Scientist: The target is the cytotoxic translational repressor of a Hyphomicrobiales toxin-antitoxin stability system, or possibly one domain of it: MKQVIYLAAAIKSLRKHQSDAARIVAKITIYAETPEAMANNIKKLVGSDEMRLRVGDYRIIFTETENEIIVSRIGPRGSIYE

The starting binder is an antibody Fv, with a heavy chain (HC) and a light chain (LC): VH: EVQLVESGGGLIQPGGSLRLSCAASGFRFEFYDMSWVRQAPGKGLEWVSVIYTDGDTNYADSVKGRFTISRDNSKNTLYLQMSSLRAEDTAVYYCARLDLGFFRYWGQGTMVTVSS VL: DIQMTQSPFTLSASVGDRVTITCRASQSIGSSLNWYQQKPGKAPKLLIYAASYLASGVPSRFSGSESGTDFTLTISSLQPEDFATYYCQQGYSNRYTFGQGTKVEIK

Backbone model:
């Protein structure tokens, strides 16, 4: 099972969206434990090593190493690419 | 494998001070919030304190002003400085890693006994 | 602080029984409710996070549900290793309060 690291921008976004934070964190945790359970919600971003996980109206941008999932951004789908 | 190992517990008189340590390994310590949770003999779990990755802290009302949580990321170590100890502080003290709302990993605990 | 009220405080059951433990929050906490198992002399172990998601390695006989501020831990068919104390804990606020615990004992 890979360890999940949240970078500062992701933490800040979770604080901004407190009512949805537990659900977002849970889905990222499921990906770390059982990636196939989230297969339909995963997409590799074109031209980068970044992946996107979809959770409702939210998008989670992360990179993945052998042992870690590093979450760099979390936000609503309309604002995640700004 | 994640390991958390507490130390520094013991017998102390009321009004005394102790410093607890928690040595962490198996994860990149600086990226995780850390917490102390205690359990008095035969009683339930009580959250004591948290220190976040940005250095912010928070405390249960029962210990605020007497306990200080700190961390040294270069040593992968969490600390709890306890002062003005009371009999009701007698408990097993657990070090725990906080994964944004839940305590995923726990140490085995260190016993603090406050008695005359 | 957000108060977490568990019931019952003690529960006697036999192997094979369906066991239900409840936890009520004093205010809305969304799904930020976690369940832990603790055996005598051992550290607590995470069972369920975010109300309903099983932690890695937890048997499927454990499940969690929520309705408003009421949360439920269910063991569908109690096994000998499930005799333990169970705690709920809210992760919504920055003051991570626990319920008082529910001890599940052999009948």
């Amino acid at each position: 099972m890979k360890q999940v690291i949240y970078l500062a921008a992701a933490i800040k976004s979770l604080r901004k969206h407190q009512s949805d934070a537990a659900r977002i964190v849970a889905k990222i945790t499921i990906y770390a434990e059982t990636p196939e359970a989230m297969a339909n919600n995963i997409k590799k971003l074109v031209g980068s090593d970044e992946m996107r996980l979809r959770v409702g109206d939210y998008r989670i941008i992360f990179t993945e190493t052998e042992n870690e999932i590093i979450v760099s951004r979390i936000g609503p789908r309309g604002s995640i690419y700004e | 494998e994640v390991q958390l190992v507490e130390s520094g517990g013991g017998l102390i008189q009321p009004g005394g001070s102790l410093r607890l340590s928690c040595a962490a390994s198996g994860f990149r310590f600086e990226f995780y919030d850390m917490s102390w949770v205690r359990q008095a003999p035969g009683k339930g779990l009580e959250w004591v304190s948290v220190i976040y990755t940005d250095g912010d802290t928070n405390y249960a009302d029962s210990v605020k002003g007497r306990f200080t949580i700190s961390r040294d990321n270069s040593k992968n170590t969490l600390y709890l400085q306890m002062s003005s100890l009371r009999a009701e502080d007698t408990a097993v003290y657990y070090c725990a890693r906080l994964d944004l709302g839940f305590f995923r990993y726990w140490g085995q605990g260190t016993m603090v006994t406050v008695s005359s | 602080d957000i108060q977490m009220t568990q019931s019952p405080f003690t529960l006697s059951a036999s192997v094979g029984d369906r066991v239900t433990i409840t936890c009520r929050a004093s205010q809305s906490i969304g799904s930020s409710l976690n369940w832990y198992q603790q055996k005598p002399g051992k550290a607590p172990k995470l069972l369920i996070y975010a109300a309903s998601y099983l932690a890695s390695g937890v048997p499927s006989r454990f499940s969690g549900s929520e309705s408003g501020t009421d949360f439920t831990l269910t063991i569908s068919s109690l096994q000998p290793e499930d005799f333990a104390t169970y705690y709920c804990q809210q992760g919504y606020s920055n003051r991570y309060t626990f319920g008082q615990g529910t001890k599940v004992e052999i009948k």

Where do they meet?

Colleague: The HC covers the target's N-terminal strand, around Q3 to Y6, and forms salt bridges with target R15, E33 and E68. The LC lies along a helical stretch from target Q18 to E33. Numbering is sequential along each chain. All structures and effects of replacements here are inferred by computation, not measured.

Scientist: What happens with HC Y32L and HC Y105F?

Colleague: This variant is predicted to bind more weakly than the start, which remains the incumbent. HC Y32, in CDR-H1, hydrogen-bonds to the target's V4 backbone and rests against V4 and I5, whereas leucine meets only Q3. Phenylalanine at HC 105 lacks the hydroxyl and loses the bond to Q3. Either loss could be responsible.

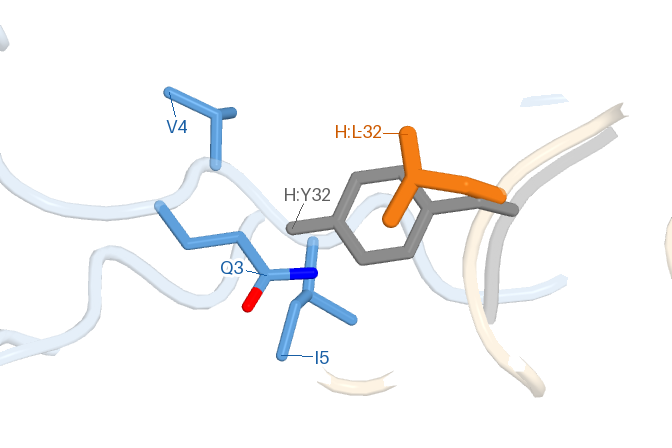
HC Y32L beside target Q3, V4 and I5, with the old side chain gray, the new one orange and target residues blue. Dashes in these pictures mark polar contacts in a single prediction; the text follows the consensus of the predictions, so the two can differ.

Scientist: And HC R104Q with LC Y92D?

Colleague: Predicted affinity is lower, so both are dropped. Neutral glutamine in CDR-H3 gives up arginine's salt bridge to target E33 and only grazes M1. In CDR-L3, the short aspartate loses tyrosine's packing and backbone hydrogen bond with target Q18.

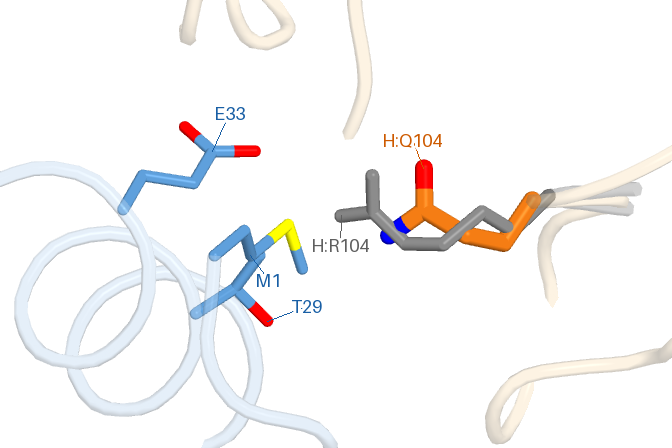
HC R104Q with target M1, T29 and E33.

Scientist: What about HC R97K and LC Y53W?

Colleague: Predicted affinity is far lower, and neither is kept. In the incumbent, HC R97 hydrogen-bonds to target Q3, and LC Y53 lies against target A26 and I30. The variant has no reliably modelled placement, so its contacts cannot explain the result.

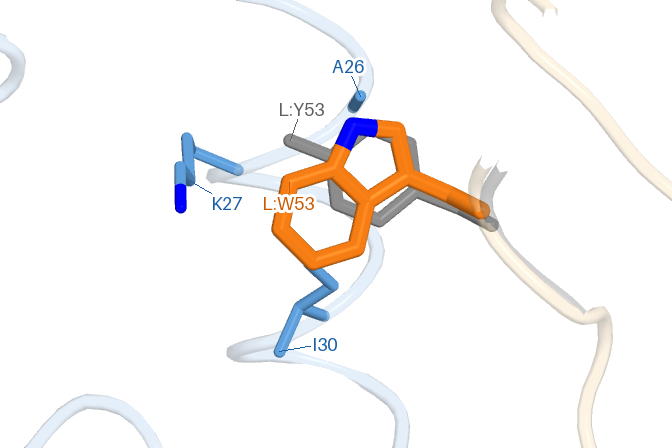
LC Y53W with target A26, K27 and I30.

Scientist: How do LC S31A and LC Y92W fare?

Colleague: The variant is predicted to bind much more tightly and becomes the incumbent. Tryptophan keeps the backbone hydrogen bond to target Q18, and its broader ring extends the packing to S19. In CDR-L1, serine only brushes target A22, while alanine settles against R23. LC E66 also gains a salt bridge to R23. The two replacements' shares cannot be separated here.

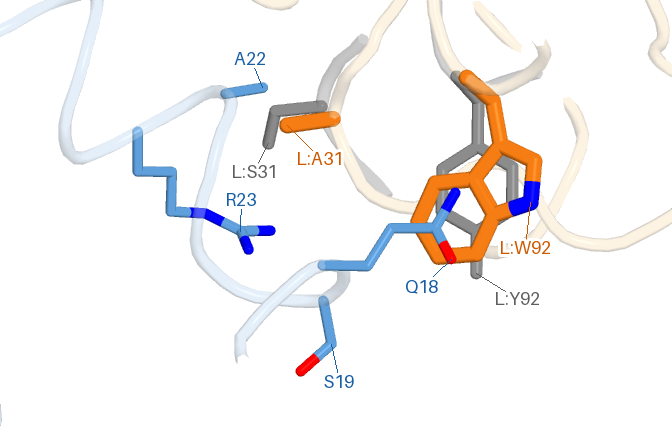
LC Y92W and LC S31A with target Q18, S19, A22 and R23.

Scientist: What do HC F31W and LC Y53F do?

Colleague: They lower predicted affinity and are set aside. HC W31 keeps phenylalanine's contact with target I5 and adds L7, while LC F53 covers target A26, K27 and I30 just as tyrosine does. These contacts do not account for the decline.

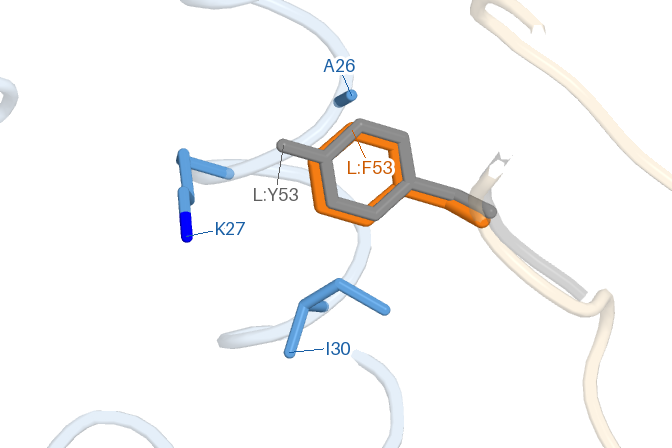
LC Y53F with target A26, K27 and I30.

Scientist: And LC G30S alone?

Colleague: Predicted affinity is higher, so it joins the incumbent. Glycine makes no lasting contact, but serine hydrogen-bonds to the target's S19 backbone and to R23. A small hydroxyl side chain seems well suited to this polar patch. The LC S56 backbone also gains a bond to target E33.

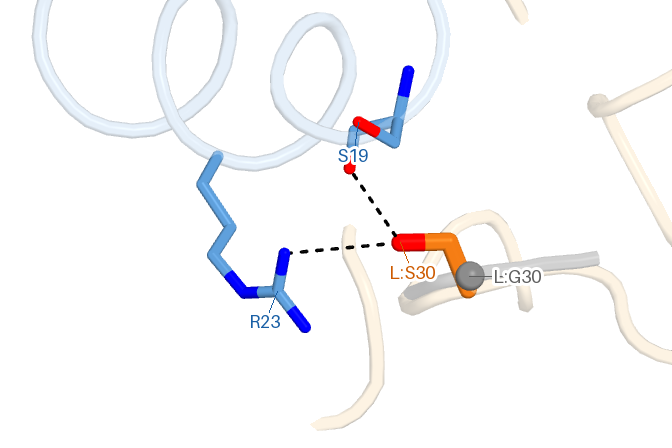
LC G30S with target S19 and R23.

Scientist: What about LC S32Y, nearby?

Colleague: It is predicted to bind far more weakly and is discarded. Serine only skims target A22, whereas tyrosine bonds to the Q18 backbone and presses against Q18, A21 and A22. However, LC S30 loses its hydrogen bonds, and LC Y49 loses its bond to target E33. The bulk probably shifts the LC out of position.

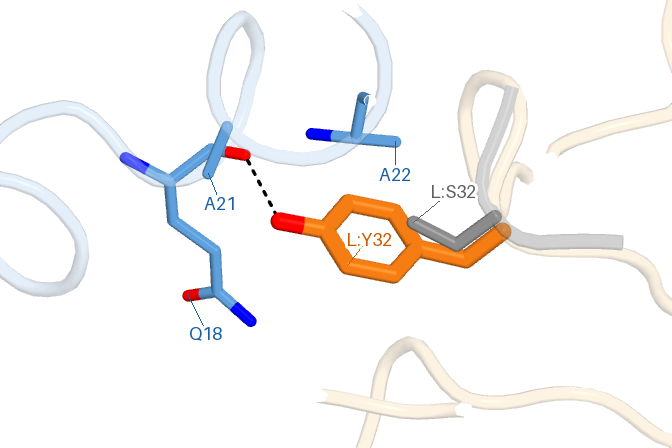
LC S32Y with target Q18, A21 and A22.

Scientist: Suppose LC S30G is combined with LC A55Q?

Colleague: Predicted affinity falls sharply, and the incumbent stands. Glycine forfeits the bonds to target S19 and R23. Glutamine, in CDR-L2, has as little contact with target E33 as alanine, but LC Y49 and S56 lose their hydrogen bonds to it. Both sites may contribute.

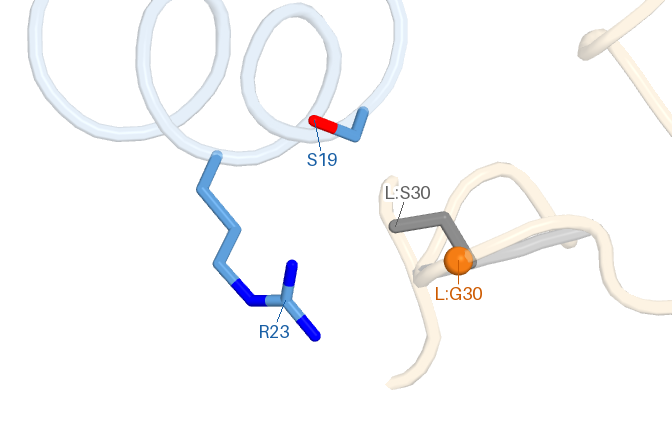
LC S30G with target S19 and R23.

Scientist: How does LC W92Q compare?

Colleague: It is predicted to bind more weakly, so tryptophan stays. The backbone bond to target Q18 survives, but the packing against Q18 and S19 goes. LC S30 and A31 also let go of target R23, and LC A50 of target A22, suggesting that the ring steadies this whole region.

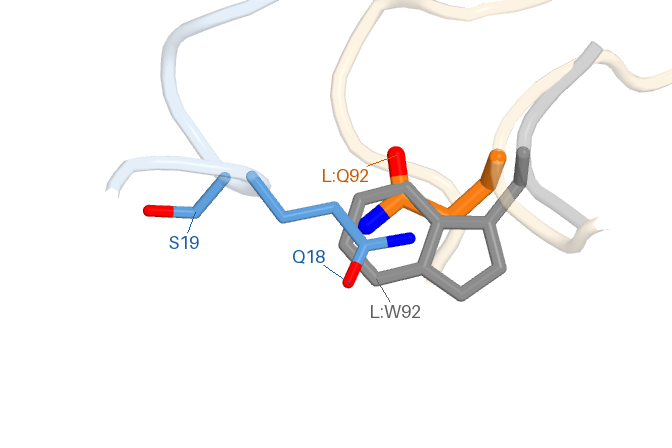
LC W92Q with target Q18 and S19.

Scientist: And HC R28P with HC Y32F?

Colleague: Predicted affinity is about the same, and the incumbent is retained. Proline loses the salt bridge to target E68 but still meets I5 and adds Q3. Phenylalanine loses the V4 backbone bond, yet covers target Q3, V4 and I5. New packing may offset the missing polar contacts.

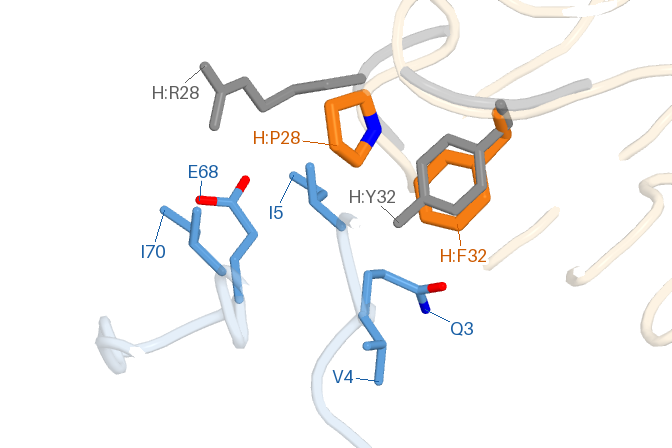
HC Y32F and HC R28P with target Q3, V4, I5, E68 and I70.

Scientist: What follows from HC L100P and LC S32R?

Colleague: Much lower predicted affinity, so neither carries forward. Proline in CDR-H3 keeps leucine's contact with target Y6 but trades V25 for L14. Arginine at LC 32, like tyrosine, reaches the target's Q18 backbone while LC S30 loses its bonds. That again hints at crowding, though proline may add to the damage.

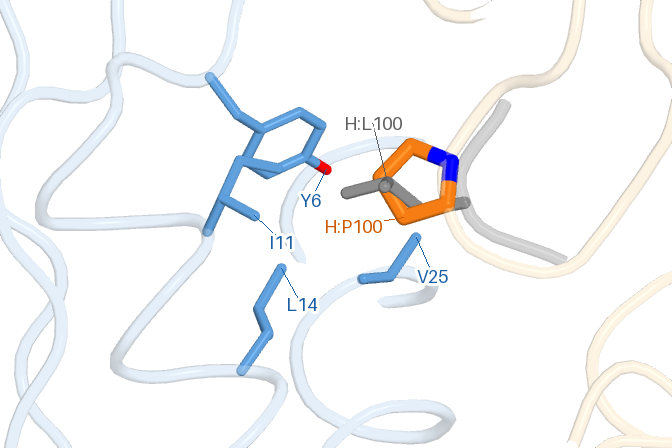
HC L100P with target Y6, I11, L14 and V25.

Scientist: What about HC Y32H and LC A50M?

Colleague: This variant is predicted to bind far more weakly and is not kept. It alters the ring lying on target V4 and I5 and enlarges the alanine facing target A22. Crowding is conceivable, but the modelled complex is too uncertain to show a cause.

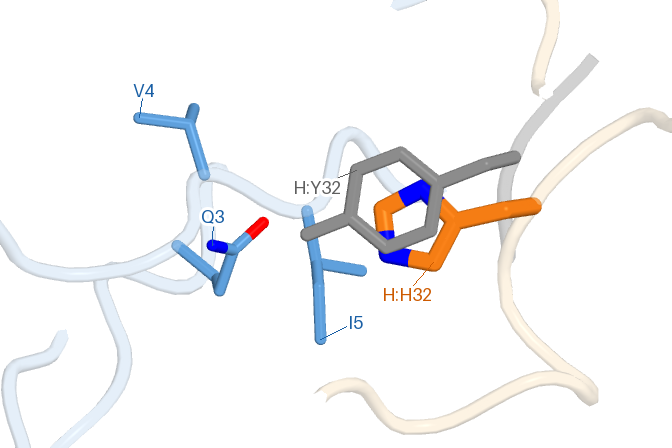
HC Y32H with target Q3, V4 and I5.

Scientist: And HC Y52E with LC A55R?

Colleague: Predicted affinity is higher, making this the incumbent. Tyrosine in CDR-H2 has no consistent partner, whereas glutamate forms a salt bridge with target R15. LC R55, like alanine, hardly contacts target E33, though HC R104 now packs against that residue. Charge complementarity plausibly helps at either site.

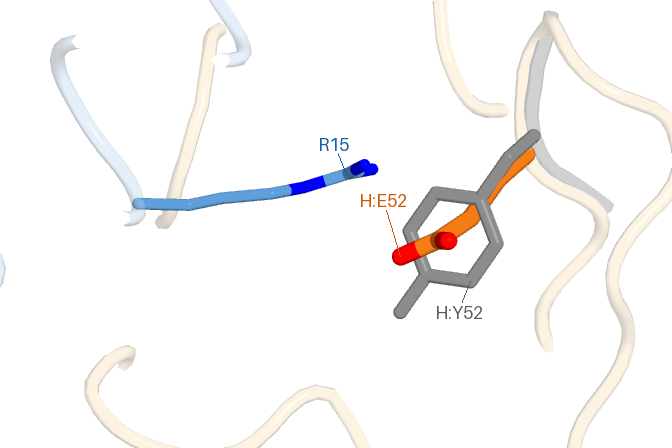
HC Y52E with target R15.

Scientist: What does LC Y49W do?

Colleague: It lowers predicted affinity greatly, so tyrosine remains. This framework tyrosine spans target A26, T29, I30 and E33 and hydrogen-bonds to E33. Tryptophan bonds to the A26 backbone instead and loses I30. Tyrosine's shape and hydroxyl appear to fit this helix face better.

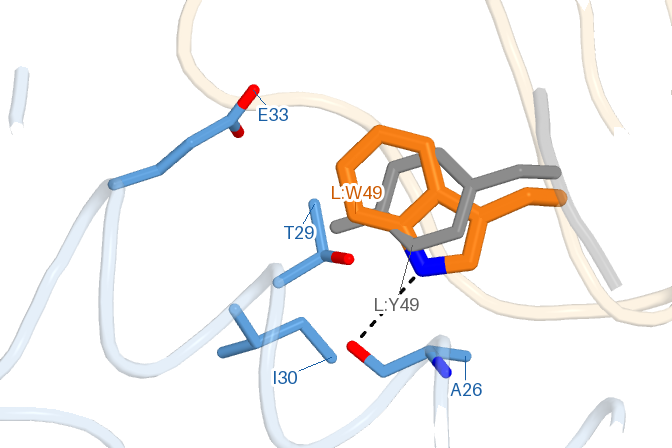
LC Y49W with target A26, T29, I30 and E33.

Scientist: And HC L100F?

Colleague: Predicted affinity is essentially unchanged, and leucine stays. Phenylalanine keeps target V25 and exchanges Y6 for L14, so this hydrophobic patch seems to accept either side chain.

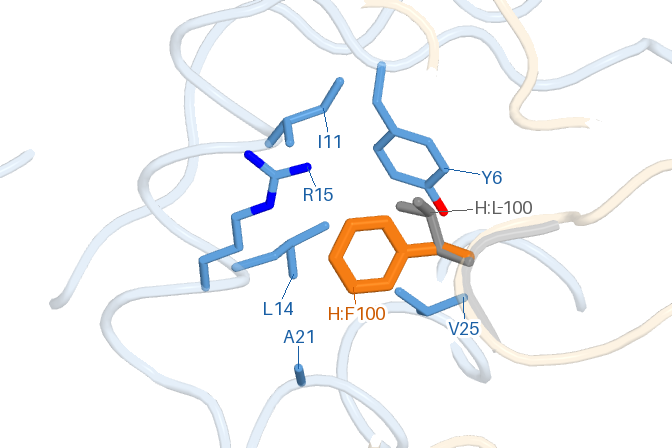
HC L100F with target Y6, I11, L14, R15, A21 and V25.

Scientist: What about LC R55Q?

Colleague: It is predicted to bind more weakly, so arginine is retained. Neither residue makes much contact with target E33, but LC Y49 and S56 lose their bonds to it, as with the earlier glutamine, and HC R104 loses its packing. Glutamine may unsettle these neighbors. Whether arginine beats alanine remains unresolved.

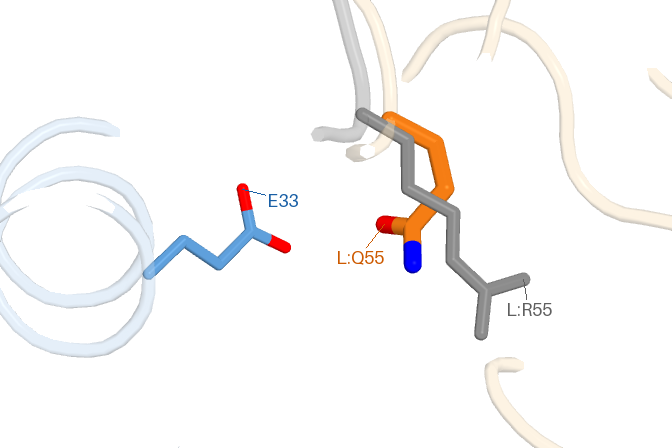
LC R55Q with target E33.

Scientist: Which design is best overall?

Colleague: The incumbent carrying HC Y52E and LC G30S, S31A, A55R and Y92W. It has a confidently modelled interface and is predicted to bind far more tightly than the start: VH: EVQLVESGGGLIQPGGSLRLSCAASGFRFEFYDMSWVRQAPGKGLEWVSVIETDGDTNYADSVKGRFTISRDNSKNTLYLQMSSLRAEDTAVYYCARLDLGFFRYWGQGTMVTVSS VL: DIQMTQSPFTLSASVGDRVTITCRASQSISASLNWYQQKPGKAPKLLIYAASYLRSGVPSRFSGSESGTDFTLTISSLQPEDFATYYCQQGWSNRYTFGQGTKVEIK

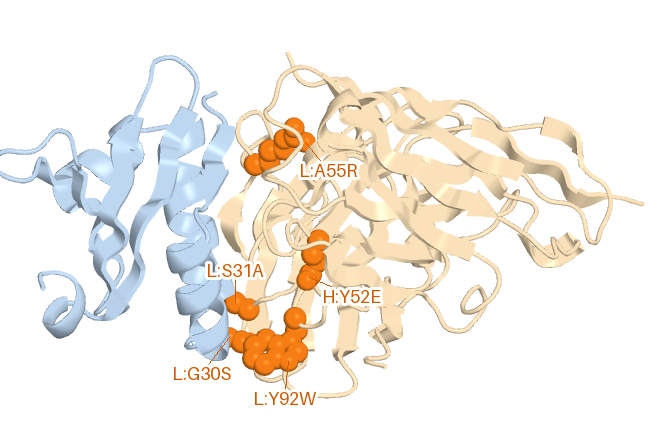
The whole final complex, with the target pale blue, the binder pale orange and side chains that differ from the start as orange spheres.

Scientist: So what does this target want from a binder?

Colleague: Along the helical face, the predictions favor tryptophan at LC 92 against target Q18 and S19, serine at LC 30 bonding to S19 and R23, and tyrosine at LC 49 reaching E33. On the HC, they favor a hydrophobic residue at 100 near target V25.

With less certainty, since these changed in pairs, they favor glutamate at HC 52 opposite target R15, arginine at HC 104 opposite E33, and tyrosine or phenylalanine at HC 32 over V4 and I5. The same caution applies to alanine at LC 31 and 50 and tyrosine at LC 53.

They disfavor bulk at LC 32, tryptophan at LC 49, and glutamine at LC 55 or 92. A new contact appears to be of little use if it displaces the hydrogen bonds around target S19, R23 and E33.